Engineer: What is the target, and where does the binder sit?

Analyst: It is the ferredoxin subunit of a bifunctional 3-phenylpropionate/cinnamic acid dioxygenase from Actinomycetes. The binder, a nanobody, is modelled against its N-terminal region, where nonpolar strand residues lie beside a short acidic helix. Every structure and effect here comes from computation rather than measurement.

Engineer: Here are the sequences, numbered sequentially rather than by an antibody scheme.

Target: MIPVCRIDDLPEGEAVRITVDDHTPAIAVFHAEDGGFYAVDDLCSHQDASLSEGYVEGCLVECPLHAALFDLRTGAATCLPARRPVRTHEVAVIDGVLHVRPAVREDAVA

Starting nanobody: QVQLVESGGGSVQAGGSLRLSCAASGYTSSIHAMGWFRQAPGKEREGVAALNARSGSTYYADSVKGRFTVSLDNAKNTVYLQMNSLKPEDTALYYCAAVPYLRTLTTRTEYYLYWGQGTQVTVSA

Co-folded model of the target and the binder:
């Protein structure tokens, strides 16, 4: 798991974009209004937009370019124009520090 | 995982200069803030300088303002601490530290999540 920040650095309703390496898509990490922390791919599945810059309401994030809504808990697209989900990543809070486990990408060659 | 390795420590007479380096490896593109800390014998670790790697903003402890400069070489993933006009009270073990996200630039130790092993700086009168 990768440490991100202390939880008090990410207030409720806010998000941060993190970059893990050159081969891993950027991850958007949210403190949702239900009090939970969630992580999804930062790139909106509909268009080239950053979800960490979107509007958070409840456990939903609105893509800043097309008003598409995604459920932060599941990555599911909740209305048009987006139909594809975004990938979710595991999060944990350990001793007041927020951590993310990037979802593993399967390589085509072993 | 981020690894930090300090170098450039040594002995110098008061009024001299030293340049510390902190080479970062691993997932370094995720690091938004880096800082320098020091611990003198019998004292608690204290913040010296910090740098936001995205904005280039810097912060300095009052005791080192005007004498120390923190800088970043993105191409080498290396943070430097230029220490000028050194005083005996600057004698300490100097640590480099980093954190993936930091809301407000600070030298408070609890906000830094990766730490180096330290490099010794000794300033003789």
């Amino acid at each position: 798991m990768i440490p991100v920040c202390r939880i008090d650095d990410l207030p409720e309703g806010e998000a941060v974009r993190i970059t893990v390496d050159d081969h891993t898509p950027a991850i958007a990490v949210f403190h949702a209004e239900d009090g939970g922390f969630y992580a999804v791919d930062d790139l909106c599945s509909h268009q080239d937009a950053s979800l960490s810059e979107g509007y958070v309401e409840g456990c939903l994030v609105e893509c800043p370019l097309h008003a598409a809504l995604f459920d932060l808990r599941t990555g599911a697209a909740t209305c048009l124009p987006a139909r594809r989900p975004v990938r979710t990543h595991e999060v944990a809070v350990i001793d007041g520090v927020l951590h993310v486990r990037p979802a593993v990408r399967e390589d085509a060659v072993a | 995982q981020v690894q930090l390795v300090e170098s450039g420590g040594g002995s110098v007479q008061a009024g001299g200069s030293l340049r510390l380096s902190c080479a970062a490896s691993g997932y370094t593109s995720s690091i938004h803030a880096m800082g320098w800390f020091r611990q003198a014998p019998g004292k608690e670790r204290e913040g010296v300088a910090a740098l936001n790697a995205r904005s280039g903003s810097t912060y300095y402890a009052d005791s080192v303002k005007g004498r120390f400069t923190v800088s970043l070489d993105n191409a080498k993933n290396t943070v430097y601490l230029q220490m000028n006009s050194l005083k005996p009270e600057d004698t300490a073990l100097y640590y480099c530290a980093a954190v993936p996200y930091l809301r407000t630039l600070t030298t408070r130790t609890e906000y830094y999540l990766y730490w180096g092993q330290g490099t010794q700086v000794t300033v003789s009168a």

If the nanobody adopts Tyr27Arg in CDR1 and Tyr101Arg in CDR3, are they worth keeping?

Analyst: No, predicted binding declines sharply. Tyr27 rests against target Val20 and Asp21, while Tyr101 forms a backbone hydrogen bond with target Val4 and lies against Cys5, Asp9 and Val16. The variant has no reliable pose, so its contacts are unknown. Charge may suit these partly nonpolar surfaces poorly, but this trial cannot separate the mutations.

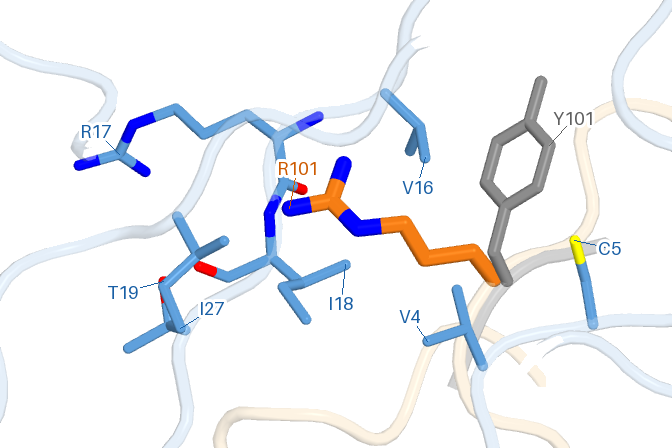
Tyr101Arg overlaid on the earlier pose near target Val4, Cys5 and Val16, with the old side chain gray, the new orange and target residues blue. In every panel, a dashed line is a polar contact in that particular model; a bond that most other predictions lack is treated as absent in the text.

Engineer: What is the effect of Tyr114Gln in CDR3?

Analyst: Negative, and the predicted loss is large. Tyr114 lies against target Pro3, and with glutamine no dependable pose emerges. Aromatic rings stack well on proline, which a flexible amide probably cannot imitate.

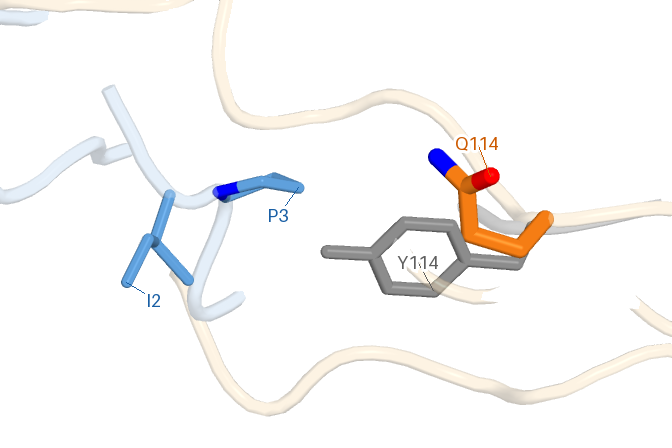
Tyr114Gln overlaid on the earlier pose beside target Ile2 and Pro3.

Engineer: Would Ser30Arg in CDR1 with Tyr111Gly in CDR3 hurt binding?

Analyst: Yes, they are predicted to hurt badly. Ser30 touches target Thr19 and makes a backbone hydrogen bond with it. Tyr111 leans on target Arg6 and Asp9 and hydrogen-bonds to Asp8. The variant's placement is uncertain. Glycine removes a whole side chain and arginine may crowd Thr19, so either could be responsible.

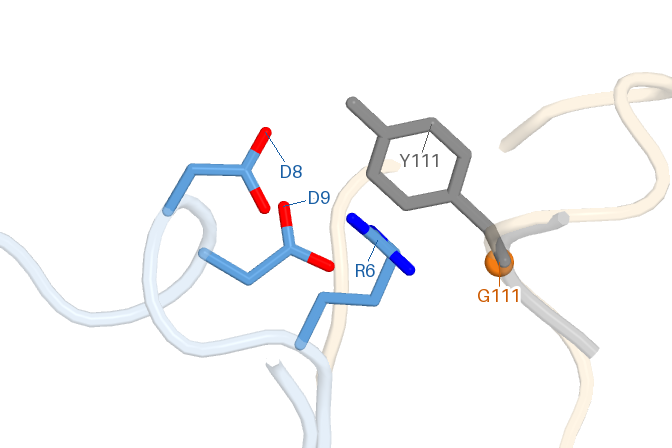
Tyr111Gly overlaid on the earlier pose near target Arg6, Asp8 and Asp9.

Engineer: Is binding lower or higher after Ser30Tyr alone?

Analyst: Plainly lower, in the prediction. Serine's contact with target Thr19 gives way to an unresolved pose. My inference is that a backbone held so close to the target strand leaves little room for a bulky side chain.

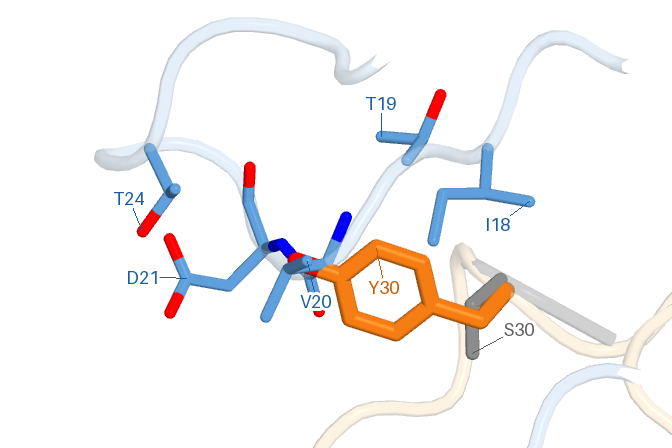
Ser30Tyr overlaid on the earlier pose near target Ile18, Thr19 and Val20.

Engineer: Would Tyr101Phe with Glu110Gln, both in CDR3, disrupt binding?

Analyst: Yes, modelled binding is severely disrupted, with no trustworthy pose. Phenylalanine keeps the ring that covers target Cys5, Asp9 and Val16 but drops the hydroxyl. Glu110 only grazes target Arg6, though neutralizing it could remove some attraction. The starting contacts don't explain so large a loss.

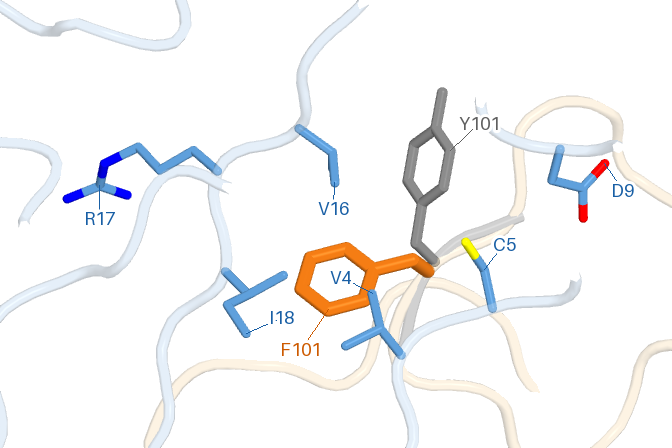
Tyr101Phe overlaid on the earlier pose near target Val4, Cys5, Asp9 and Val16.

Engineer: Is Pro100Arg in CDR3 worth keeping?

Analyst: No, binding is expected to fall steeply. Pro100 sits against target Pro3 and Val4, and the arginine variant finds no convincing placement. This nonpolar patch probably offers nothing to compensate a buried charge.

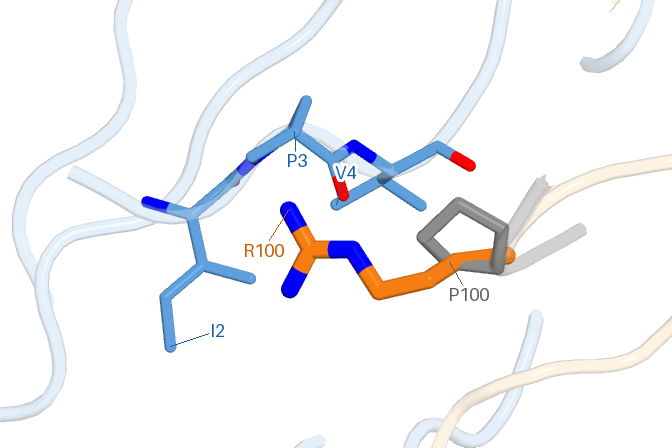
Pro100Arg overlaid on the earlier pose beside target Ile2, Pro3 and Val4.

Engineer: What is the effect of Tyr27Arg by itself?

Analyst: Strongly negative, as predicted, and again the pose is uncertain. Target Asp21 might seem a partner for arginine, but Tyr27 also covers Val20, which likely prefers a nonpolar neighbor. Since this mutation suffices for a large loss, the first trial says little about position 101.

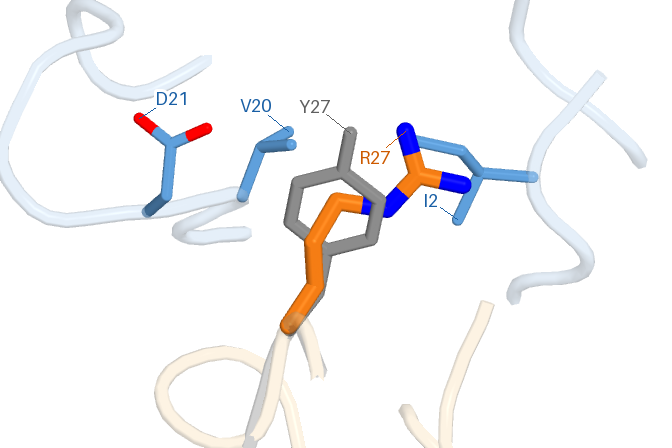
Tyr27Arg overlaid on the earlier pose near target Ile2, Val20 and Asp21.

Engineer: Would Arg103Ile in CDR3 hurt?

Analyst: Yes, it is predicted to hurt a great deal. Arg103 lies along target Asp9 and Pro11 and forms a salt bridge with Glu14. Isoleucine cannot make that bridge, and its branched shape may fit the loop poorly. Without a reliable pose, neither explanation is established.

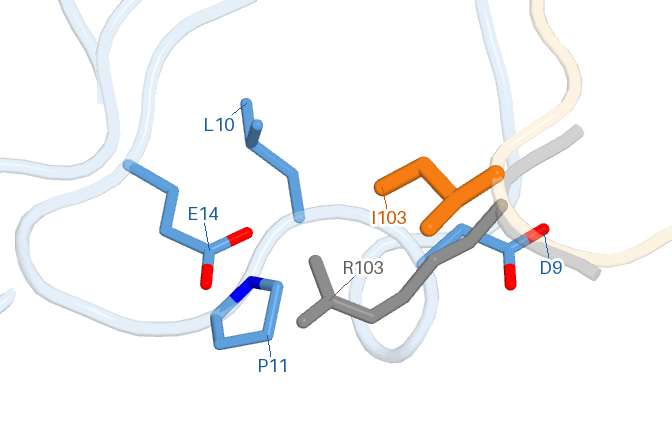
Arg103Ile overlaid on the earlier pose near target Asp9, Pro11 and Glu14.

Engineer: Is binding lower or higher after Tyr111Asp?

Analyst: Much lower, by the prediction, with no settled pose. The ring that reaches target Arg6, Asp8 and Asp9 becomes a short carboxylate. Repulsion from the two aspartates plausibly outweighs any attraction to Arg6.

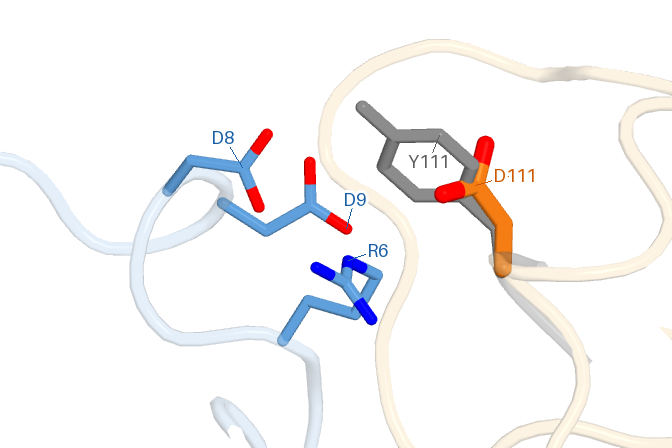
Tyr111Asp overlaid on the earlier pose near target Arg6, Asp8 and Asp9.

Engineer: Would Tyr114Met disrupt binding?

Analyst: Yes, the predicted disruption is large, and the variant cannot be placed with confidence. Methionine is nonpolar yet fares poorly, as glutamine does, suggesting that target Pro3 needs something particular to tyrosine, perhaps its flat ring.

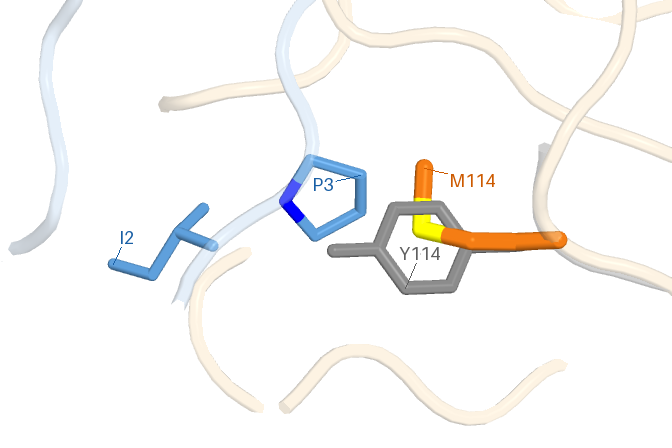
Tyr114Met overlaid on the earlier pose beside target Ile2 and Pro3.

Engineer: If Pro100Leu and Tyr111Arg are adopted together, are they worth keeping?

Analyst: Yes, predicted binding improves greatly, and this replaces the starting design as the current lead. Leu100 trades proline's contact with target Pro3 for Ile18, keeps Val4, and adds a backbone hydrogen bond to Val4. Unlike proline, leucine has a backbone NH to donate. Arg111 gives up tyrosine's bond to target Asp8 but forms a salt bridge with Asp9, despite the like charge of Arg6 nearby. The nanobody's Tyr114 also gains a hydrogen bond to the backbone of target Pro3. Neither mutation can take sole credit.

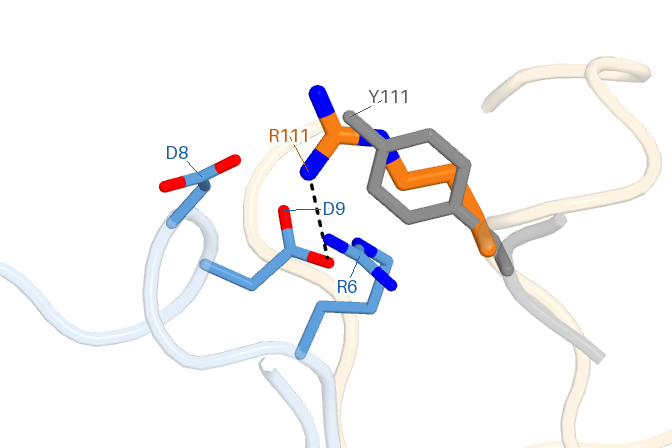
Tyr111Arg beside target Arg6, Asp8 and Asp9.

Engineer: On that design, what is the effect of Arg111Gln?

Analyst: Neutral, in the prediction, so the current lead keeps arginine. The salt bridge to target Asp9 becomes a hydrogen bond, and the like-charge pairing with Arg6 disappears. Those changes may offset each other, and positive charge appears optional here.

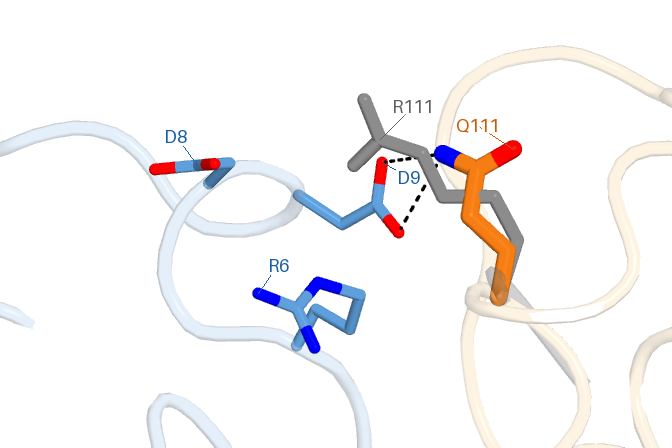
Arg111Gln beside target Arg6, Asp8 and Asp9.

Engineer: Would Tyr27Met hurt the current lead?

Analyst: No, it is expected to help clearly, and it is carried forward. In the current lead Tyr27 touches target Ile2 and Val20, and methionine touches the same pair. Elsewhere, the nanobody's Arg103 gains a backbone hydrogen bond to target Asp9. A flexible nonpolar chain may settle more comfortably against these branched residues, though the unchanged partners don't explain the gain.

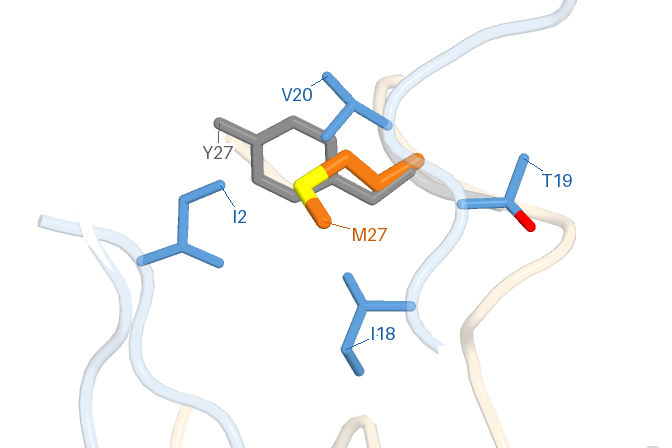
Tyr27Met near target Ile2, Ile18, Thr19 and Val20.

Engineer: Is binding lower or higher after Met27Tyr with Leu100Phe?

Analyst: Plainly lower, as modelled, so the current lead stands. Tyr27 still meets target Ile2 and Val20. Phe100 retains leucine's contacts and backbone bond and adds target Ile2. The nanobody's Val99 now reaches target Cys5, and its Tyr101 reaches Leu10 but loses the backbone bond to Val4. The larger ring may shift the loop, yet undoing Tyr27Met could account for the decline alone.

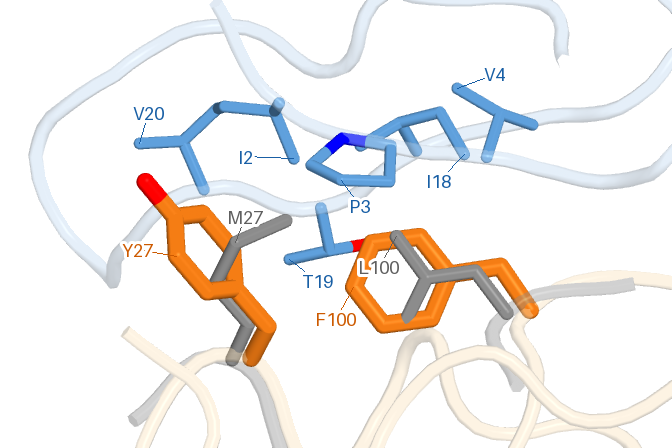
Leu100Phe and Met27Tyr near target Ile2, Val4, Ile18 and Val20.

Engineer: Would Leu102Tyr with Arg111Leu, both in CDR3, disrupt binding?

Analyst: Yes, a major loss is predicted, with no dependable pose. Leu102 only brushes target Asp9, whereas Arg111 forms a salt bridge with it. Leucine at 111 cannot hydrogen-bond through its side chain as tyrosine, arginine and glutamine can. That is a plausible cause, but the added bulk at 102 may also matter.

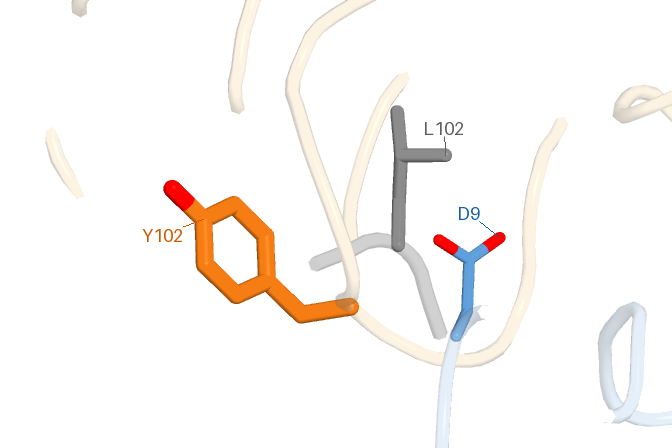
Leu102Tyr overlaid on the earlier pose beside target Asp9.

Engineer: Is Arg103Pro worth keeping?

Analyst: Not especially; predicted binding barely changes, and the current lead retains arginine. Proline loses the salt bridge to target Glu14, the contact with Pro11 and the backbone bond to Asp9, which it now hardly touches. Meanwhile the nanobody's Val99 picks up target Cys5, and its Tyr101 picks up Leu10. These contacts or a stiffer loop may compensate. The bridge looks dispensable here, so its loss may not explain the isoleucine result, although that trial uses the starting design.

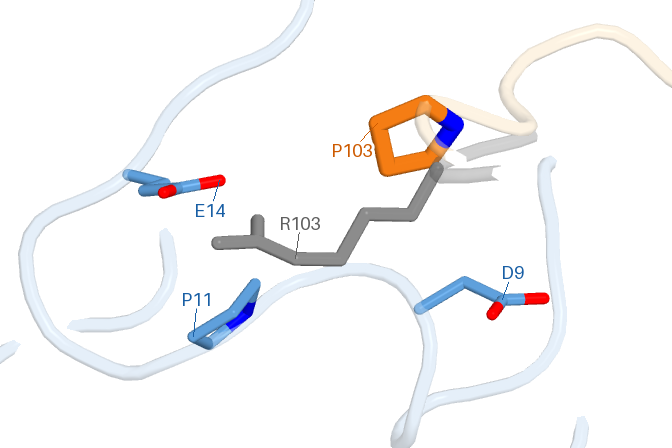
Arg103Pro near target Asp9, Pro11 and Glu14.

Engineer: Which design comes out best overall?

Analyst: The one carrying Tyr27Met, Pro100Leu and Tyr111Arg. Its predicted binding is far better than the start's, and its modelled interface is confident.

Final nanobody: QVQLVESGGGSVQAGGSLRLSCAASGMTSSIHAMGWFRQAPGKEREGVAALNARSGSTYYADSVKGRFTVSLDNAKNTVYLQMNSLKPEDTALYYCAAVLYLRTLTTRTERYLYWGQGTQVTVSA

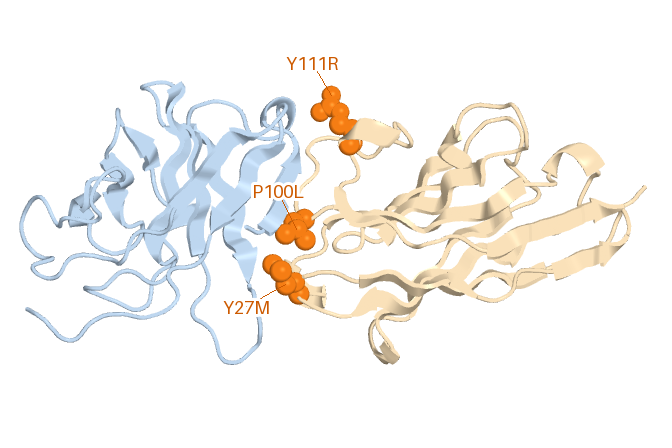
The whole final complex, target pale blue and nanobody pale orange, with side chains that differ from the start as orange spheres.

Engineer: So what does this target want from a binder?

Analyst: The predictions favor a CDR3 that pairs with the target's N-terminal strand. The binder's Leu100 and Tyr101 both make backbone hydrogen bonds to target Val4, with leucine reaching Ile18 and tyrosine covering Cys5, Asp9 and Val16. Binder Leu113, which no trial changes, covers target Pro3, Val4, Cys5 and Val97, and binder position 114 favors tyrosine against Pro3.

At the acidic helix, binder position 111 appears to need a long polar side chain that bonds to target Asp9, with arginine and glutamine serving about equally. Position 103 can be arginine bridging to target Glu14, or proline in the improved design. In CDR1, the predictions favor methionine at 27 against target Ile2 and Val20, and a small serine at 30 beside Thr19.

They argue against arginine at binder positions 27 or 100, tyrosine at 30, isoleucine at 103, aspartate at 111, and glutamine or methionine at 114. Glycine or leucine at 111, phenylalanine at 100 and replacements for Tyr101 deserve caution too, though they appear only alongside other mutations.